# Nanobody substitutions against a bovid galectin

The target is a galectin from Bovidae: MGIIKSPPRARPVPFTGMIEGGLQDGHKITVMGRVLSTGESRFSVNFQMDHTDHEIAFHFNPRFEEGRYVVCNTKQLGKWGPEERKMQMPFQKGSLFEICFEVESSAFKVMVNKNIFLYYVHRVPFYQLNAISVKGGVHLSYISFQI

The starting nanobody, numbered sequentially rather than by an antibody scheme, is: QVQLVESGGGLVQAGDSLRLSCAASGRTSSTLLIAWFRQAPGKEREFVAAILMKHDQTYYADSVRGRFTISKDNAKNTVNLRMNSLKSEDTAIYYCAAFGPRYGGNPFYAENYDYWGQGTQVTVSS

Predicted structure:
Amino acid sequence: MGIIKSPPRARPVPFTGMIEGGLQDGHKITVMGRVLSTGESRFSVNFQMDHTDHEIAFHFNPRFEEGRYVVCNTKQLGKWGPEERKMQMPFQKGSLFEICFEVESSAFKVMVNKNIFLYYVHRVPFYQLNAISVKGGVHLSYISFQI
Amino acid sequence: QVQLVESGGGLVQAGDSLRLSCAASGRTSSTLLIAWFRQAPGKEREFVAAILMKHDQTYYADSVRGRFTISKDNAKNTVNLRMNSLKSEDTAIYYCAAFGPRYGGNPFYAENYDYWGQGTQVTVSS
């Protein structure tokens, strides 16, 4: 039993953090935060190479616009592929959230507030991904990494 | 090592419904996705719909979203495509395809699918 608690402290958004050793099979990445009540109507969590926004393997993008849905996609050489849309919104403006990204051999498993939300089949190899970024209308509390 | 057999194609009128079935056999436990693709005369093979075999997660091309429904029947080891509100533009050979586990590969692209059925013709007349 090991619960790693970070002090409650805002992290600046946009945020980019490095994943030491790159993303590995079995990694669990937990993102804790709060959706802002006002301002930007979207946020994203991105698994990518370094600080470049040309190569984003997994873009996880809740949108609070009309329809309220989550978009997942991959960007290669600066170009987005086909969108995957889920017409469910597990986040609420002003509310705390937990997102857990579990890296499986064939897909990311995404849990929101401890419930399975979706799977994202790897379009590109994950072992070269060494950064996570968080952008948009959220207050980021912490990100933790676990094997 | 996965074998796929399509059935249910035919000639129908615009506005009709049709149900295609894909019977899967062999080493199906390792299959990640089963998808339907279609190819109209003179056109490239295009993605229609897919289902993630371990879960109920589905995927649809924009051109069929809301009209087509993909589902699986684990007891019969089949994947079905219910096609409603058919249009002449839906006329094509429909193929069932299986996507195996891998570390990468876009499931919307036909070139990334390992196993293919022989196809079933769907013709929608006005």

All structures and binding effects described here come from computation, not from experiment.

## 1. G104A

The first round alters binder G104, a CDR3 residue that only grazes the target loop from H122 to P125. The G104A variant should bind more tightly than the starting design. Alanine packs against target V124 and P125, and its methyl group probably supplies nonpolar contact that glycine cannot. The backbone of binder R102 gains a hydrogen bond to target S106, while binder G105 loses its backbone bond to target R123. This variant becomes the reference, the best design so far, on which further substitutions are made.

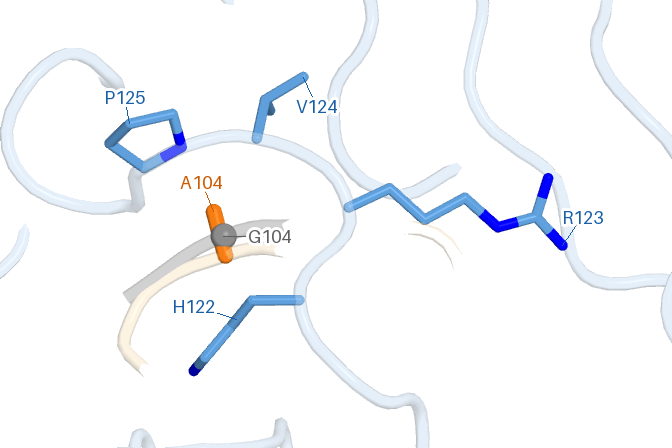
G104A beside target H122, R123, V124 and P125, with the old side chain gray, the new one orange and target residues blue. In every panel, a dashed line is a polar contact in that particular model; the text goes by what most predictions agree on, which may be fewer bonds.

## 2. F99L, Y103T and G105A

In CDR3, F99 rests on target V121, Y103 lies against target Y127, and G105 forms a backbone-to-backbone hydrogen bond with target H122. Placed in the reference, F99L, Y103T and G105A shift predicted binding favorably.

L99 has no lasting target contact, T103 only skims the surface, and A105 keeps the H122 bond. Binder L32 and F108 also lose their packing on target V121 and R123, respectively. These contacts do not explain the gain, and no single substitution can be credited. All three are carried forward.

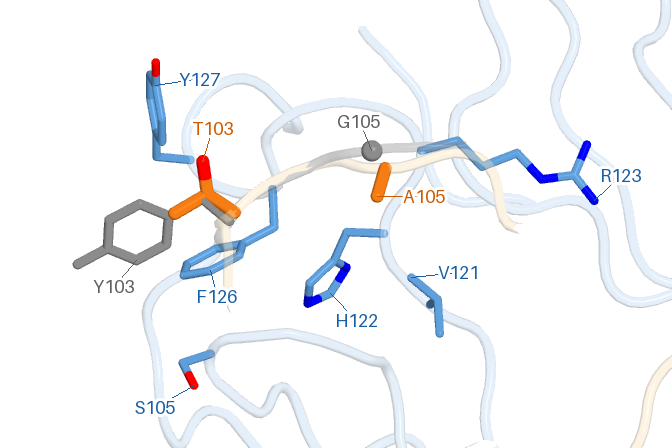
Y103T and G105A near target S105, V121, H122, R123, F126 and Y127.

## 3. T103K

Binder T103 lightly touches target S105, H122, V124 and P125. Introduced here, T103K is predicted to be a roughly neutral change for binding. Lysine likewise only brushes H122, V124 and P125, which may be why its length and charge matter little. Although binder H55 gains a hydrogen bond to target E104, the reference keeps threonine.

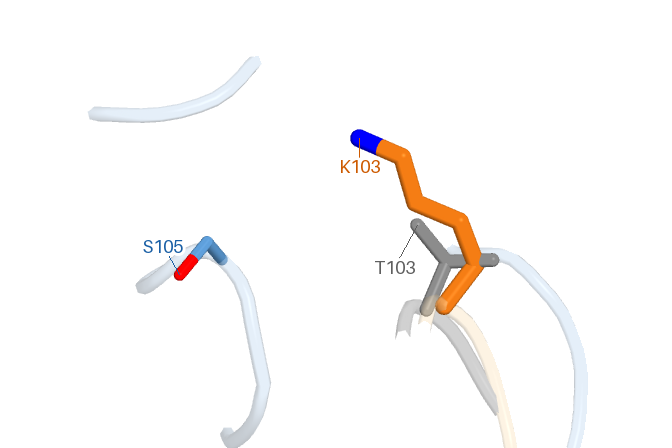
T103K beside target S105.

## 4. Y59R, A104W and P107A

Y59 in CDR2 packs against target E84, while in CDR3, A104 sits on target V124 and P125 and P107 grazes target V121. Predicted affinity after Y59R, A104W and P107A stands far below that of the reference. The variant has no reliable pose, so its contacts are unknown. Tryptophan may be too large for the space alanine occupies, but either accompanying substitution could contribute. None is kept.

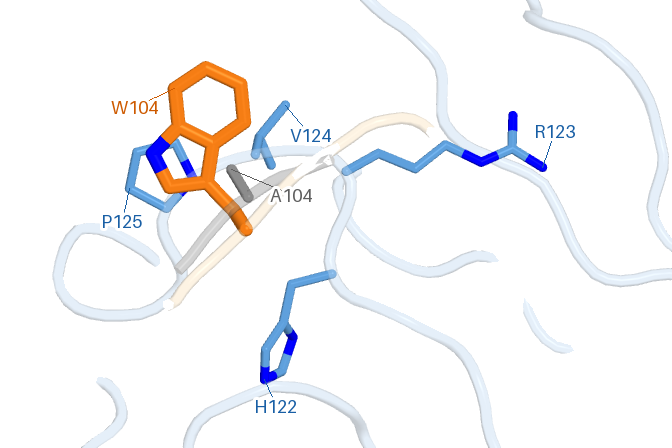
A104W with target H122, R123, V124 and P125.

## 5. H55W

H55 in CDR2 both packs against target Y119 and hydrogen-bonds to it. Set against the reference, the H55W variant is a weaker predicted binder. Tryptophan preserves both interactions and also reaches target A107, so lost contact does not account for the decline. The larger ring may fit less comfortably, and histidine stays.

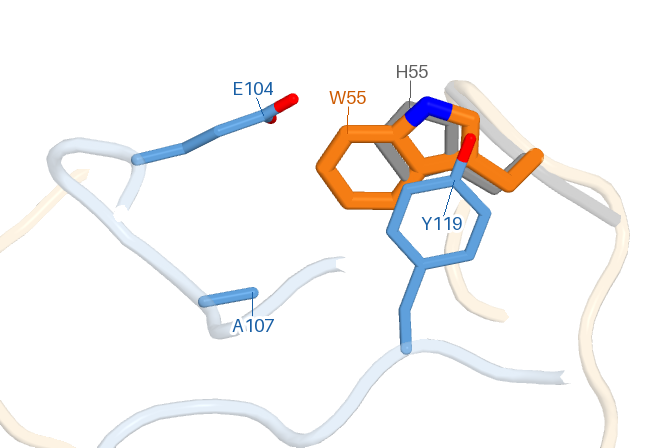
H55W among target E104, A107 and Y119.

## 6. L52I, A105I and Y109M

L52 in CDR2 leans on target Y119. In CDR3, A105 holds the backbone bond to target H122, and Y109 packs on target P82. The variant with L52I, A105I and Y109M should bind far less tightly than the reference. No convincing placement on the target emerges. A branched side chain at 105 could crowd the closely paired backbones, though the three effects cannot be separated. The reference stands.

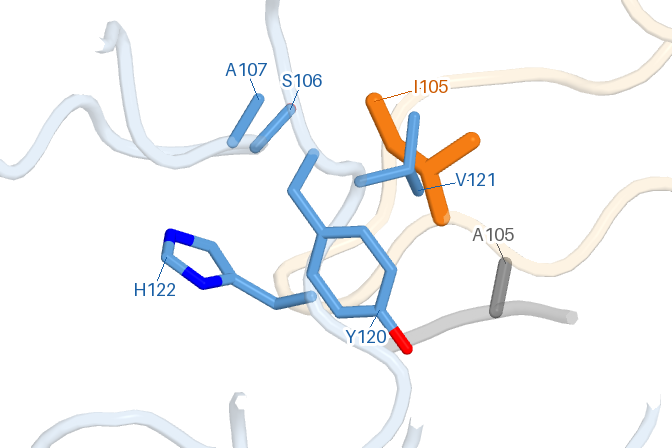
A105I, laid onto the earlier design's pose, near target S106, A107, Y120, V121 and H122.

## 7. Q57F

Q57 in CDR2 packs on target Y119 and hydrogen-bonds to its backbone. In the reference, Q57F leaves predicted binding about where it was. Phenylalanine cannot form that bond but packs on target L118 as well as Y119. Meanwhile, binder Y59 bonds to the Y119 backbone and binder H55 to target E104. These gains plausibly offset the loss, and glutamine is retained.

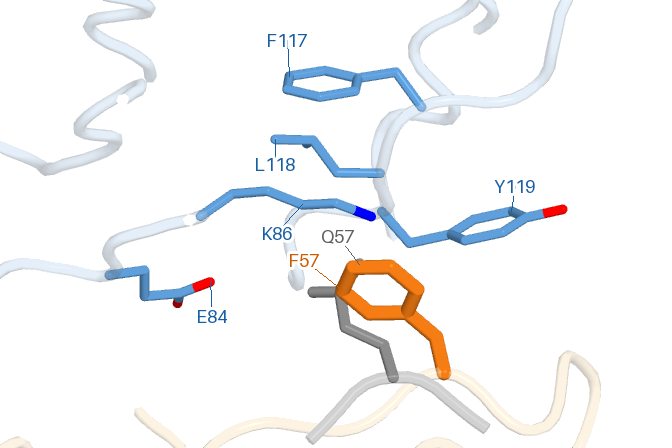
Q57F near target E84, K86, F117, L118 and Y119.

## 8. A104G, A105G and P107F

Binder A104 packs on target V124 and P125, A105 bonds to target H122, and P107 barely reaches target V121. Together, A104G, A105G and P107F are a predicted setback for binding and are discarded.

G104 merely grazes the target loop, and binder Y109 leaves target P82. Several contacts do appear, including F107 on target E84 and V121 and a G105 backbone bond to target R123. Losing the alanine packing and loosening CDR3 may outweigh them, consistent with the first round, although P107F is not tested alone.

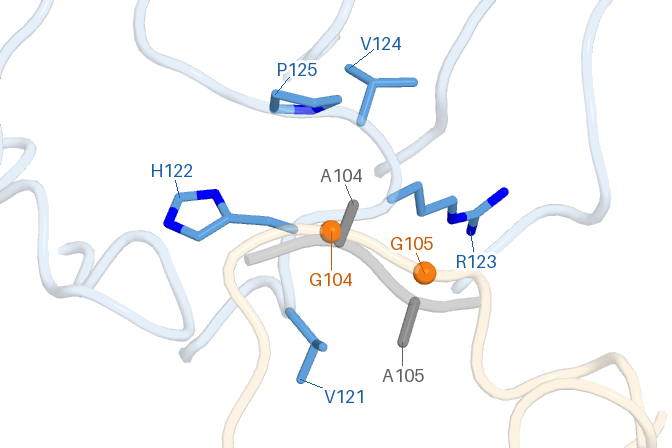
A104G and A105G along target V121, H122, R123, V124 and P125.

## 9. N106D

N106 in CDR3 makes only glancing contact with target P82 and R123. Computed affinity after N106D falls below that of the reference. Aspartate packs on R123, as does binder F108, and binder A104 gains contact with target H122, so the contacts offer no clear explanation. No salt bridge appears, and the new charge may cost more to desolvate than it returns. Asparagine remains.

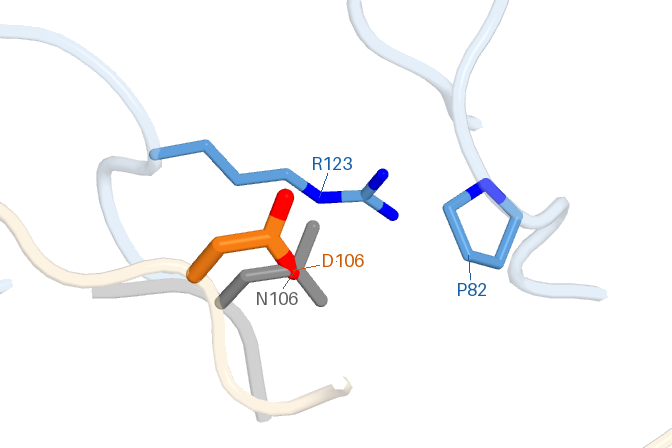
N106D beside target P82 and R123.

## 10. A105G and F108S

Binder A105 pairs with the backbone of target H122, and F108, also in CDR3, covers target P82 and E84. The variant carrying A105G and F108S is predicted to be a much weaker binder than the reference.

Glycine keeps the H122 bond, but serine scarcely touches P82 and no longer packs on E84. Loss of the aromatic surface is the likelier cause, though added flexibility at 105 may contribute. New contacts from binder Q57, Y59 and R65 do not compensate, and neither substitution is adopted.

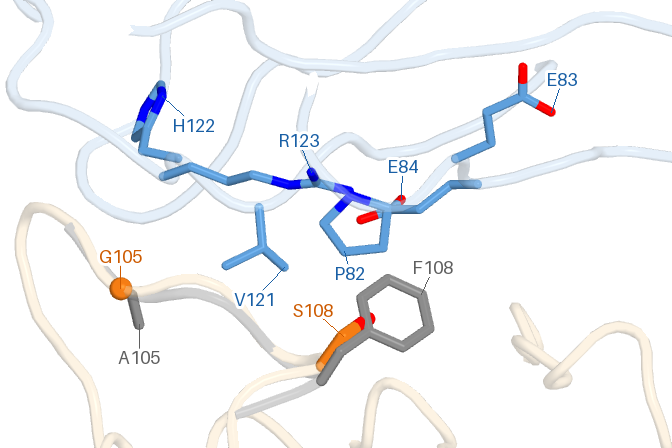
A105G and F108S near target P82, E83, E84, V121, H122 and R123.

## 11. P101A

P101 in CDR3 just brushes target S106. The P101A variant should bind about as well as the reference. Alanine makes the same faint contact, suggesting that the proline ring contributes little here. The reference is unchanged.

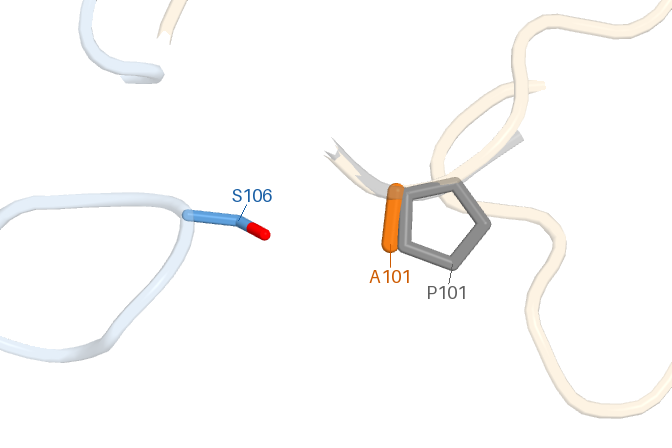
P101A beside target S106.

## 12. H55Y, T103Y and A104G

Binder H55 bonds to and packs on target Y119, T103 skims the target surface, and A104 rests on target V124 and P125. Placed in the reference, H55Y, T103Y and A104G shift predicted binding sharply for the worse.

Y55 still packs on Y119 but bonds to target E104 instead. Y103 lies against target P125, F126 and Y127, while G104 trades its packing for a backbone bond to target H122. Earlier rounds cast suspicion on both a larger ring at 55 and glycine at 104, without apportioning the loss. All three are dropped.

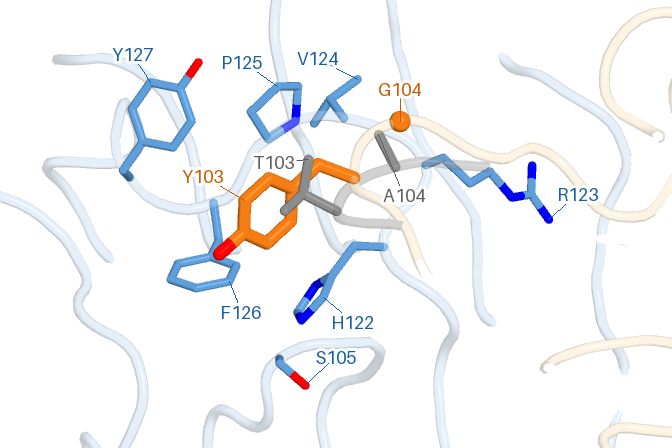
T103Y and A104G near target S105 and the stretch from H122 to Y127.

## 13. L52W and P107S

Binder L52 packs on target Y119, and P107 lightly contacts target V121. Introduced together, L52W and P107S are an expected setback for binding. Tryptophan spans Y119 and V121, serine grazes target E84, and binder Q57 gains packing on target L118. The added contact may be outweighed by an awkward tryptophan fit or by losing proline's restraint on CDR3. Both original residues stay.

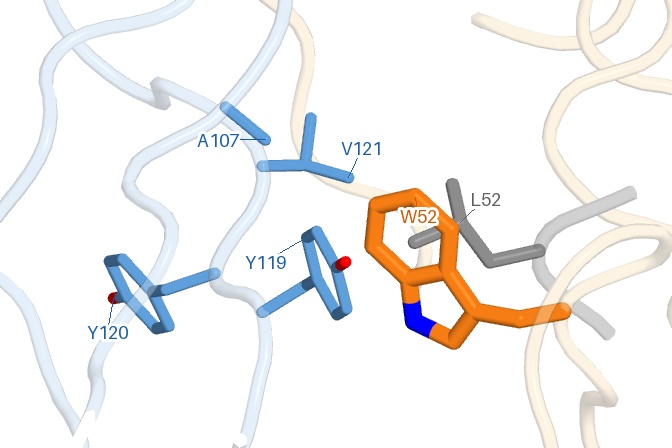
L52W among target A107, Y119, Y120 and V121.

## 14. L52I and P107R

This round again alters binder L52, on target Y119, and P107, at the edge of target V121. With L52I and P107R, predicted affinity stands far below that of the reference. The complex cannot be modelled with confidence, as with the earlier variant containing L52I. Isoleucine's branching may be unsuitable, but arginine near target R123 could also be responsible. The pair is not retained.

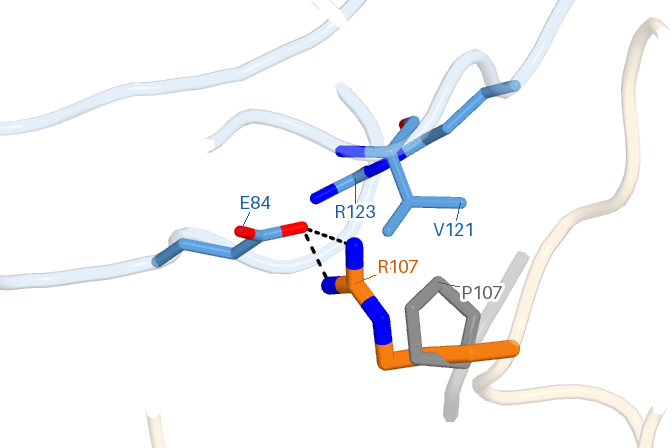
P107R near target E84, V121 and R123.

## 15. I34M and G100L

Neither I34 in CDR1 nor G100 in CDR3 makes sustained contact with the target. Set against the reference, the variant with I34M and G100L is a stronger predicted binder. The new residues also lack steady contact, so any benefit is presumably indirect, perhaps through internal packing that supports the loops. Their separate contributions are unknown, and both enter the reference.

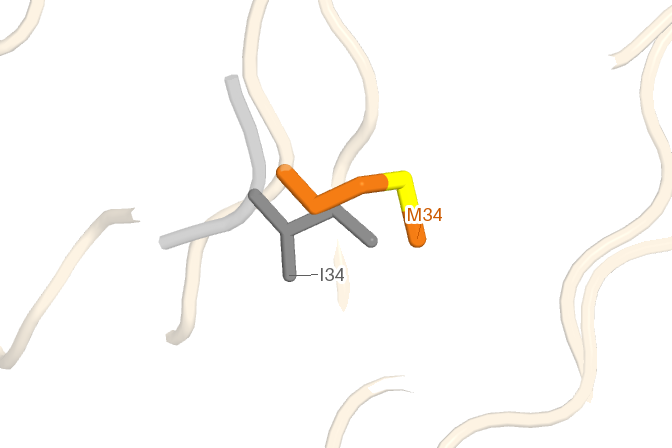
I34M, with no target residue close enough to be drawn.

## 16. L32G and Y109F

L32 in CDR1 packs on target S106, and Y109 in CDR3 on target P82. The variant with L32G and Y109F should bind far less tightly than the reference. Both replacements barely reach their partners, and binder A104 loses its packing on target R123. Binder Y59 gains contacts with target Y119 and V121, apparently too little to offset these losses. Which substitution matters more is unresolved, and neither is kept.

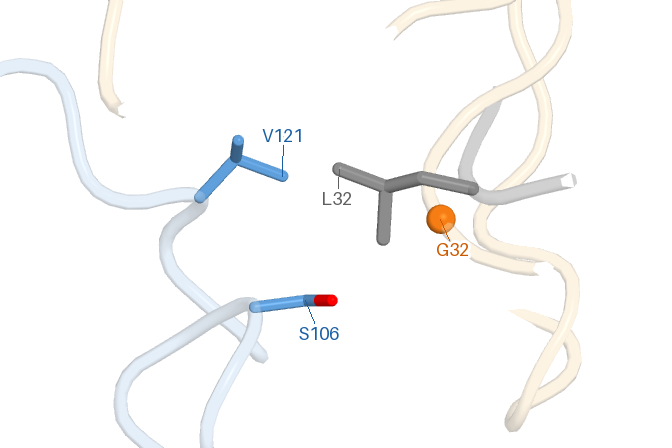
L32G beside target S106 and V121.

## What the predictions favor

The best design comes from round 15 and carries I34M, F99L, G100L, Y103T, G104A and G105A. It has a confidently modelled interface and is predicted to bind far better than the starting nanobody.

Its sequence is: QVQLVESGGGLVQAGDSLRLSCAASGRTSSTLLMAWFRQAPGKEREFVAAILMKHDQTYYADSVRGRFTISKDNAKNTVNLRMNSLKSEDTAIYYCAALLPRTAANPFYAENYDYWGQGTQVTVSS

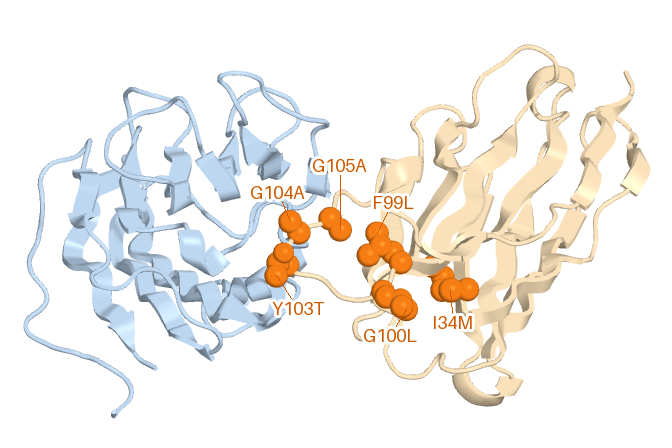
The final complex, with the target pale blue, the binder pale orange and side chains that differ from the start as orange spheres.

Along the target loop from H122 to P125, the predictions favor small side chains that pack closely. Alanine at binder 104 has the most direct support, while alanine at 105 accompanies a backbone bond to H122. Neutral asparagine at 106 is preferred to aspartate, despite the neighboring target R123.

Around target Y119, they favor leucine at binder 52 and histidine at 55, with glutamine or phenylalanine at 57. Target P82 and E84 are served by aromatic binder residues Y59, F108 and Y109, and target S106 by binder L32, although the evidence for these and for L52 comes from combined substitutions. Binder positions 101 and 103 tolerate some variation, and M34 with L100 appears to help indirectly.

The predictions argue against larger rings at binder 55 and, less directly, against glycine or bulky residues at 104 and 105, replacing P107, or stripping the side chains at 32 and 108. Throughout, they appear to reward a close fit and well-supported loops more than additional contact alone.